# Mutations in a minibinder against a Saponaria officinalis S-protein homolog

The target is an S-protein homolog from Saponaria officinalis.

Target sequence: MTSSTTFIRGYPLFSVRYRINIENELSKDPISIRCTKVHFGLSNDFGIQLIPNKGYYNVTVKIDRSHLLRLFCTFNYPSLNETGQFLAFMDAPFYIDNTFGGRHCTWRFTDDGLYVYHLQRKKFKFVYYWTYDKE

Starting minibinder: MRKRRPTDDQRGRILELALAQPKAVYQRGEVYLYPVEFEGQRYLVVVTINKKGVFIDQIQPLD

The two are predicted to dock like this:
Amino acid sequence: MTSSTTFIRGYPLFSVRYRINIENELSKDPISIRCTKVHFGLSNDFGIQLIPNKGYYNVTVKIDRSHLLRLFCTFNYPSLNETGQFLAFMDAPFYIDNTFGGRHCTWRFTDDGLYVYHLQRKKFKFVYYWTYDKE
Amino acid sequence: MRKRRPTDDQRGRILELALAQPKAVYQRGEVYLYPVEFEGQRYLVVVTINKKGVFIDQIQPLD
Repeated sequence: MTSSTTFIRGYPLFSVRYRINIENELSKDPISIRCTKVHFGLSNDFGIQLIPNKGYYNVTVKIDRSHLLRLFCTFNYPSLNETGQFLAFMDAPFYIDNTFGGRHCTWRFTDDGLYVYHLQRKKFKFVYYWTYDKE
Repeated sequence: MRKRRPTDDQRGRILELALAQPKAVYQRGEVYLYPVEFEGQRYLVVVTINKKGVFIDQIQPLD
């Protein structure tokens, strides 16, 4: 595959869009999310988003594969004293195929933990459980 | 019975296992992806390596 003829028309014509959905399926509580897109070593902070109980937040990222794009999200779940970070999206075929299996990338917050939906396997895959204090 | 997030100590041990491998399964720029088996569980580990250091971007199960 020569890149010379695709130089002008490849970049706009080979752009793809990914939809990143973050769903709050907690039984009762809101969760706060702050996502930062990192591309070309520059970062774009989308600010704090409060996702109400049973609500969602989504963002579309457009990639052209010329430079790596990552979307980092931090969350704050005060009723369980949980905070954390996850890589909500990365423009890497191996990561996309293993995590999402397609162009709709759904992360789900539940009372038990964080899950991600795999489009080809048609199931939610556990990412991690919340920490509990059982004593 | 419940799996927990890796502790900071466990994250460090997983990172050591990742970096001991001769090659990542994927690399682009300063980002590397490693499969790692740790305590009977497979993980996908996403690592950034740059002049500021080595950072774990994500550890997730690799089922």

All structures and effects on binding described here are computed predictions, and none has been tested by experiment.

## R5H

In the starting design, which is the first reference, binder loop residue Arg5 forms a salt bridge with target Glu82, hydrogen-bonds to the Thr83 backbone and packs against Tyr128. Replacing it with histidine is predicted to be harmless, and the reference is unchanged. His5 gives up the polar contacts and rests against target Tyr128 and Tyr129. Either the ring contacts compensate or the lost bonds contribute little.

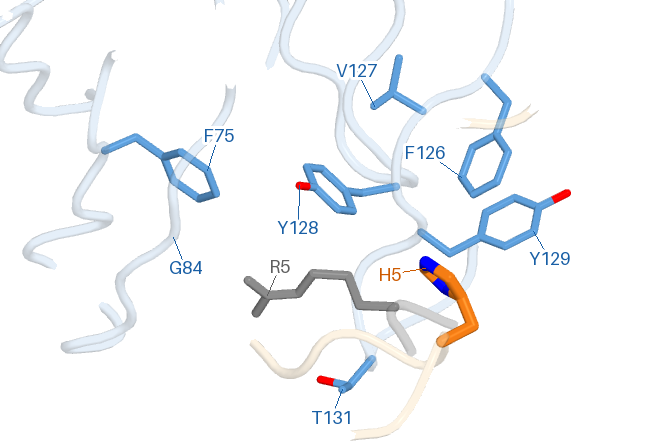
R5H near target Tyr128 and Tyr129, with the old side chain in gray, the new one in orange and target residues in blue. Each close-up shows one of several predicted models, with close polar atoms joined by dashes; some don't hold up in repeat predictions, and the text doesn't count them.

## Q58K

Gln58, on the binder's fourth strand, lies against target Leu87 and hydrogen-bonds to its backbone. The lysine variant is far inferior by the score. It has no reliably modeled binding position, so its contacts cannot be described. A plausible cause is the placement of a charge among largely hydrophobic target residues.

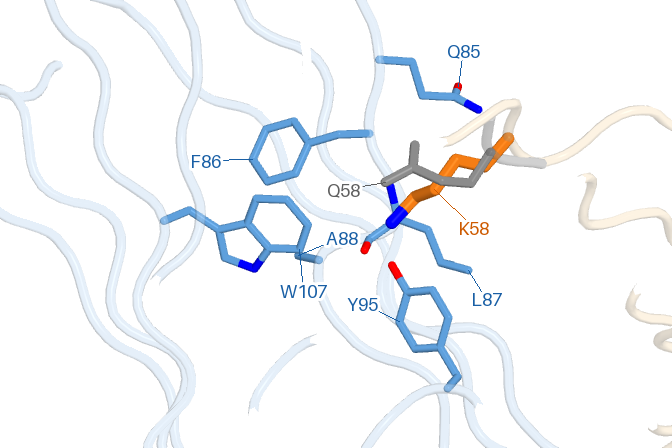
Q58K overlaid on the reference pose, near target Phe86, Leu87, Tyr95 and Trp107.

## L44I

Leu44, on the binder's third strand, contacts Phe94 in a helix of the target. The mutation to isoleucine is predicted to be harmful. Ile44 still touches Phe94 and also reaches target Asn98, so no lost contact explains the result. Branching closer to the backbone may fit this space less well.

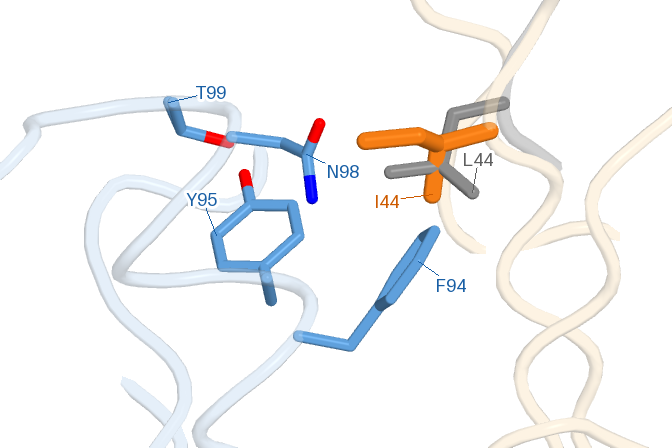
L44I beside target Phe94, Tyr95, Asn98 and Thr99.

## R2K

Arg2, in the binder's N-terminal loop, forms a salt bridge with target Asp112. With lysine here, the score is essentially unchanged and the reference stands. Lys2 keeps the salt bridge, hydrogen-bonds to target Tyr115 and packs against Asp112, Tyr115 and Tyr129. The added contacts bring no predicted benefit, perhaps because the chain end is mobile.

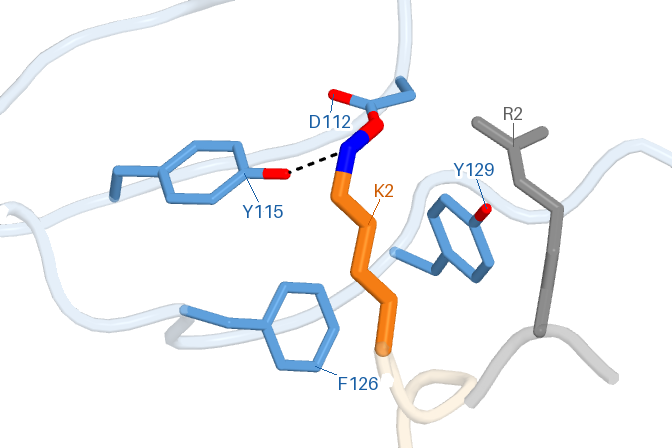
R2K near target Asp112, Tyr115 and Tyr129, with the earlier binder overlaid on the variant's pose.

## Q58N

Asparagine keeps the amide of binder Gln58, which bonds to the target's Leu87 backbone, but is one methylene group shorter. By the score, the variant is inferior to the reference. Asn58 still packs against Leu87 but makes no hydrogen bond, while binder Arg2 gains a contact with target Tyr129. The shorter side chain probably cannot bring its amide within bonding distance.

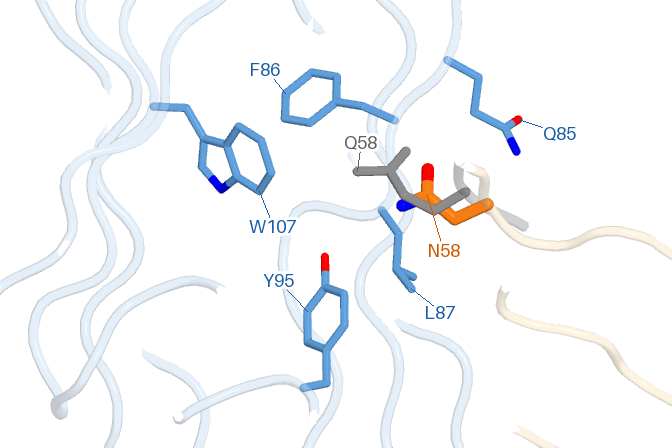
Q58N near target Gln85, Phe86, Leu87 and Tyr95.

## Q58R

This variant puts arginine in place of binder Gln58, the hydrogen-bond partner of target Leu87. The mutation is predicted to be very harmful, and modeling yields no dependable arrangement of the complex. As with lysine, a long, positively charged side chain appears poorly suited to a site that accommodates a neutral amide.

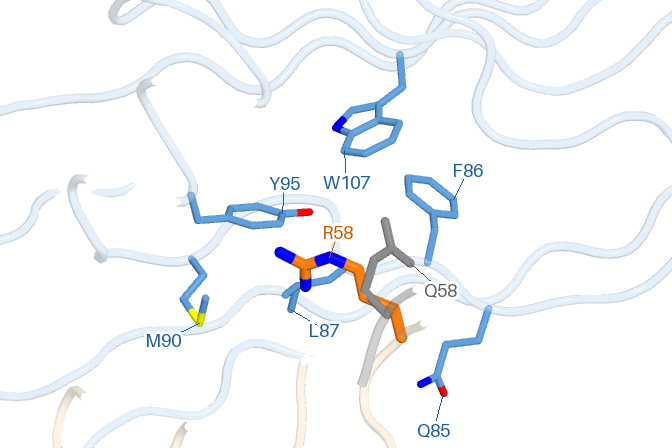
Q58R superimposed on the reference pose, near target Leu87, Met90, Tyr95 and Trp107.

## R5K

Lysine retains the charge of binder Arg5, which contacts target Glu82, Tyr128 and the Thr83 backbone. The variant and the reference are level by the score, so the mutation is not adopted. Lys5 preserves the salt bridge and the Tyr128 contact but loses the backbone hydrogen bond, and binder Arg2 now packs against target Asp112. Together with R5H, this suggests that the bond to Thr83 is dispensable.

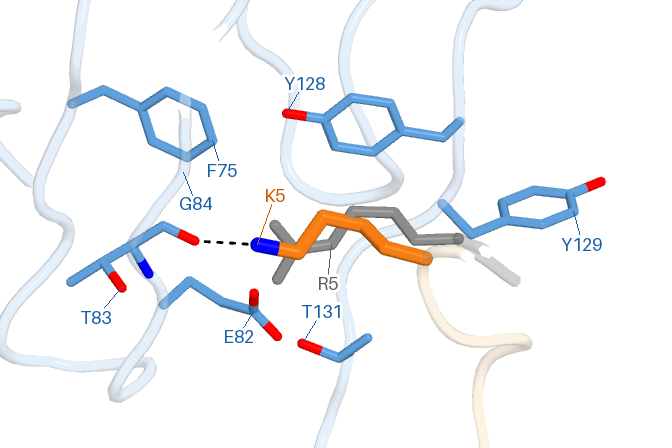
R5K near target Glu82, Thr83 and Tyr128.

## Q60R

Gln60, on the binder's fourth strand, hydrogen-bonds to Thr99 in the target helix. Arginine at this position is far inferior by the score. The binder's placement becomes too uncertain to assign contacts. The larger side chain may crowd the site, and its charge may be unfavorable near target Lys125.

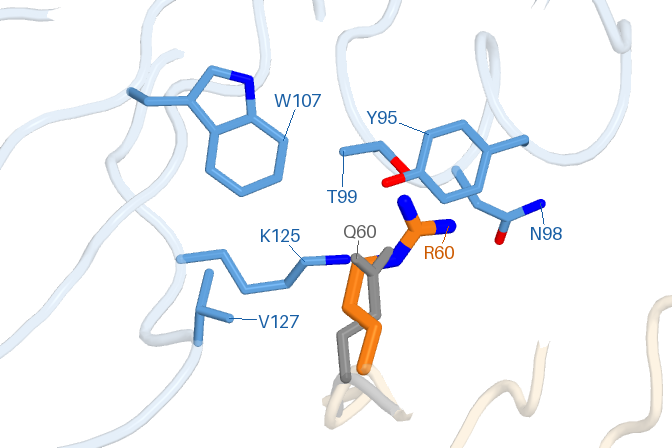
Q60R overlaid on the reference pose, near target Tyr95, Thr99, Lys125 and Val127.

## P6L

Pro6 lies in the binder's N-terminal loop and has no consistent contact with the target. Its replacement by leucine is predicted to be helpful, and this variant becomes the reference. Leu6 only grazes target Tyr132, which hardly accounts for the gain. Removing proline's backbone constraint may let the loop settle differently.

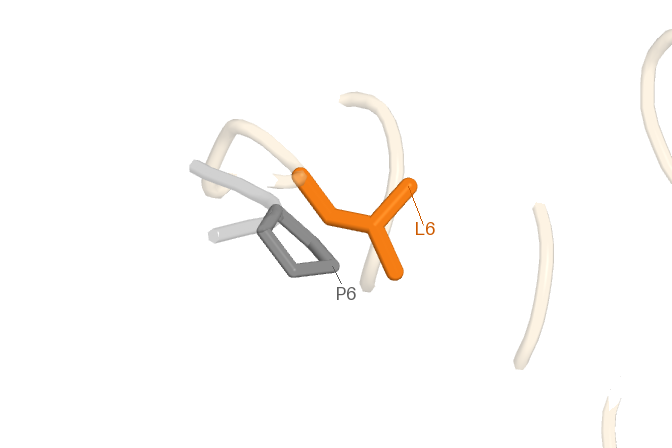
P6L, with no target residue close enough to be drawn.

## P35V

Pro35, on the binder's second strand, likewise makes no persistent target contact. The valine variant is superior by the score, so the reference now carries P6L and P35V.

Val35 packs against target Phe94. Binder Leu44 gains a contact with Tyr95, and the backbone of binder Leu62 hydrogen-bonds to Lys125. In exchange, binder Tyr26 leaves target Pro93, and binder Asp63 loses its packing and salt bridge with Arg121. Valine probably helps by extending the hydrophobic surface around Phe94, and it also suits a β-strand better than proline does.

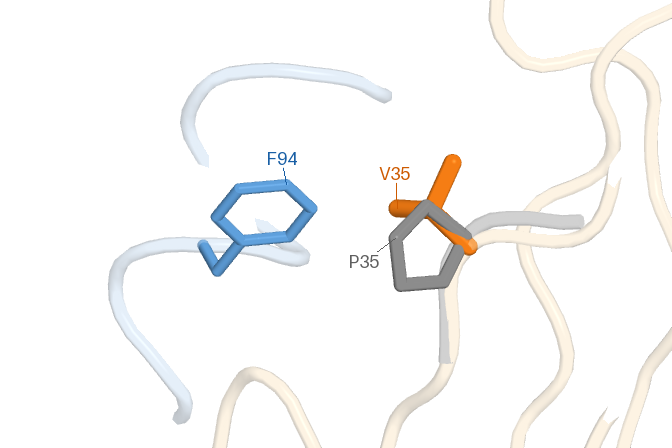
P35V beside target Phe94.

## R2A

In the current reference, binder Arg2 has no stable contact with the target. Trimming it to alanine is predicted to be harmless but offers no gain, and the reference is retained. Ala2 makes no lasting contact either. As the lysine variant also suggests, this side chain seems to matter little to the modeled interface.

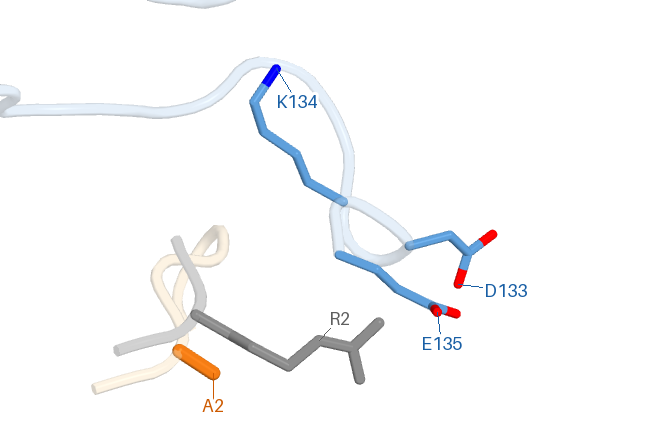
R2A near target Asp133, Lys134 and Glu135.

## Q60E

Glutamate has nearly the shape of binder Gln60, which hydrogen-bonds to target Thr99, but carries a negative charge. The mutation is predicted to be harmful.

Glu60 hydrogen-bonds to target Tyr95 and Thr99, packs against both and against Val127, and forms a salt bridge with Lys125. Binder Pro61 also gains a contact with Lys125. However, binder Leu33 loses its contact with Met90, and the Leu62 backbone no longer bonds to Lys125. These losses, or the cost of partly burying a carboxylate, may outweigh the new contacts. With arginine also inferior, the site appears to prefer a neutral residue.

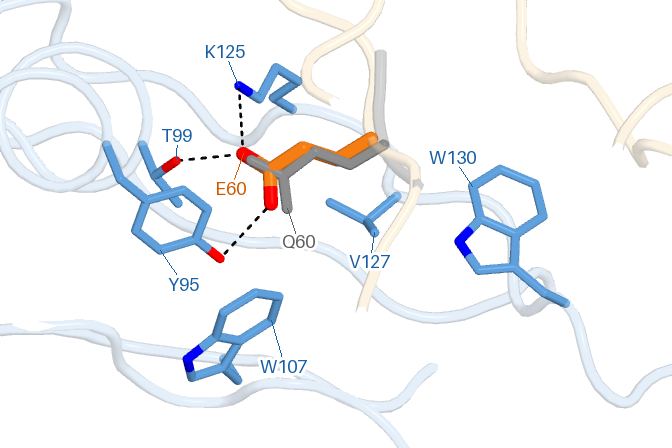
Q60E near target Tyr95, Thr99, Lys125 and Val127.

## Q58R, repeated

Arginine again replaces binder Gln58, which in this reference packs against target Phe86 and Leu87 and bonds to the Leu87 backbone. The score places the variant far below the reference. Once more, no trustworthy pose emerges. The mutations at positions 6 and 35 apparently do not offset the poor fit of a long, charged side chain here.

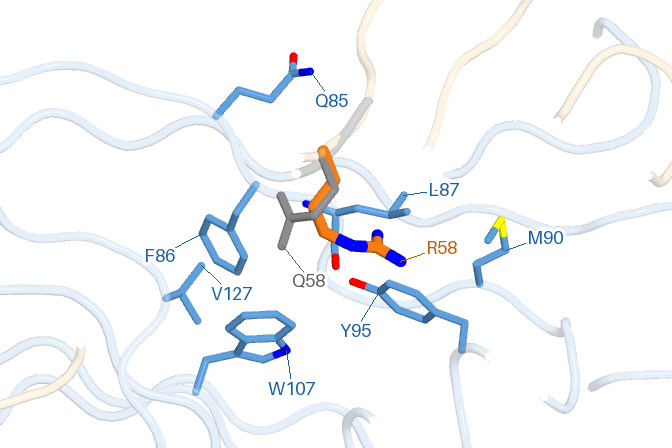
Q58R overlaid on the reference pose, near target Phe86, Leu87, Met90 and Tyr95.

## R4N

Binder loop residue Arg4 rests against Asp133, near the target's C-terminus. Changing it to asparagine is predicted to be neutral, and the reference stays the same. Asn4 packs against target Tyr129 instead. The loop seems able to trade one peripheral contact for another without needing a positive charge at this position.

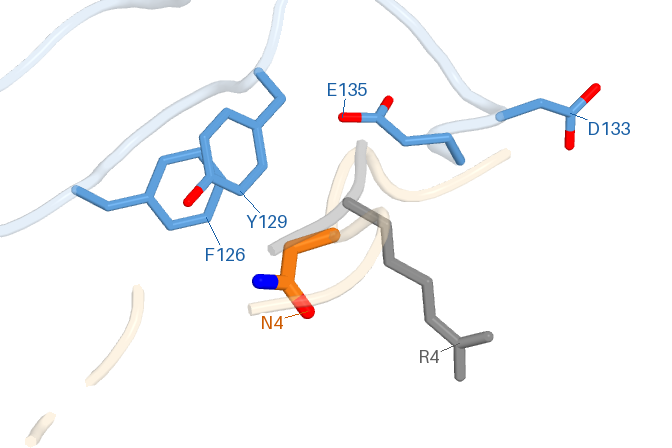
R4N near target Tyr129, Asp133 and Glu135.

## R5K, repeated

Binder Arg5 now pairs with target Glu82, packs against Tyr129 and Tyr132, and hydrogen-bonds to the Trp130 backbone. Lysine is again predicted to be harmless, with no advantage that would change the reference. Lys5 keeps only the salt bridge, and the bond between the binder's Leu62 backbone and target Lys125 is also lost. The tolerance of both lysine and histidine suggests that no particular contact at position 5 is essential.

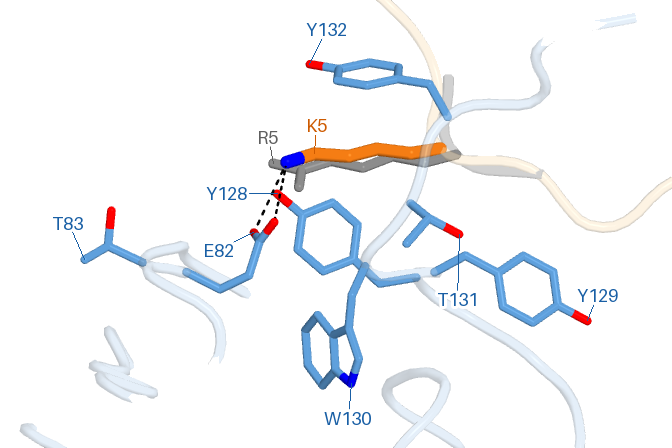
R5K near target Glu82, Tyr129, Trp130 and Tyr132.

## Y26Q

Tyr26, on the binder's first strand, packs against target Ala92. The glutamine variant is superior by the score and becomes the reference.

Gln26 keeps the Ala92 contact, packs against target Phe94 and hydrogen-bonds to its backbone. Nearby, binder Arg28 gives up its contacts with His67 and the Ser66 backbone. It instead packs against Ala92 and engages Asp91 through a salt bridge and a backbone hydrogen bond. A slim, flexible amide probably reaches the backbone near the start of the target helix more easily than a tyrosine ring, and the shift of Arg28 may add to the gain.

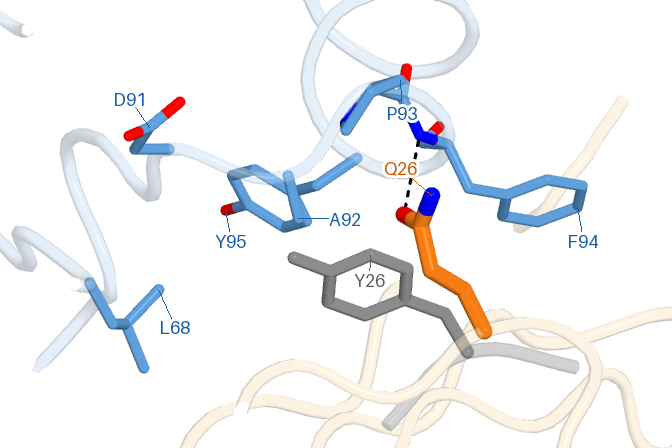
Y26Q near target Asp91, Ala92, Pro93 and Phe94.

## Final design

The best design carries P6L, Y26Q and P35V. It is far superior to the starting design by the score, and its interface is modeled with confidence.

Final minibinder: MRKRRLTDDQRGRILELALAQPKAVQQRGEVYLYVVEFEGQRYLVVVTINKKGVFIDQIQPLD

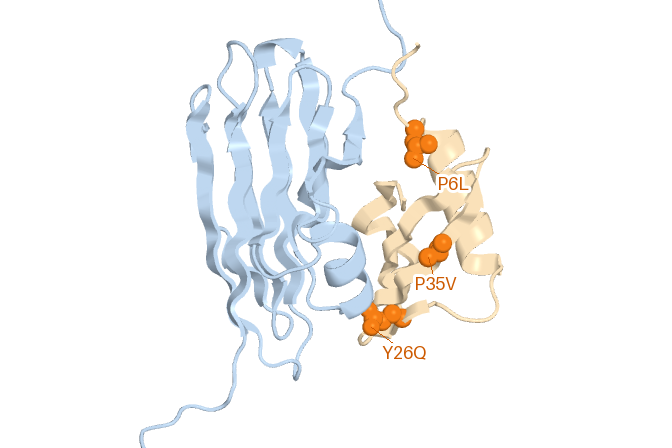
The final complex, with the target in pale blue, the binder in pale orange and the mutated side chains as orange spheres.

## What the target favors in a binder

The predictions favor a hydrophobic strand surface against target Leu87, Met90, Phe94 and Tyr95. Binder Val25, Leu33, Val35, Leu44 and Val46 supply it, with Val31 alongside on target Leu68 and Arg70. Valine is preferred to proline at position 35, and leucine to isoleucine at position 44.

Around this patch, the predictions favor glutamine at binder positions 26, 58 and 60, where it hydrogen-bonds to the Phe94 backbone, the Leu87 backbone and Thr99, respectively. Position 58 appears to need both glutamine's reach and its neutrality. The changes most clearly to avoid are lysine or arginine at 58 and arginine at 60. Asparagine at 58 and glutamate at 60 are also disfavored, the latter despite its added contacts.

The final model also has salt bridges from binder Arg28, Asp57 and Asp63 to target Asp91, Arg70 and Arg121, respectively, and a hydrogen bond from binder Thr48 to Arg70. No variant alters these binder residues, so their individual importance is unknown. In the N-terminal loop, positions 2, 4 and 5 tolerate every substitution tried, while leucine is favored over proline at position 6 for reasons that the contacts leave unclear.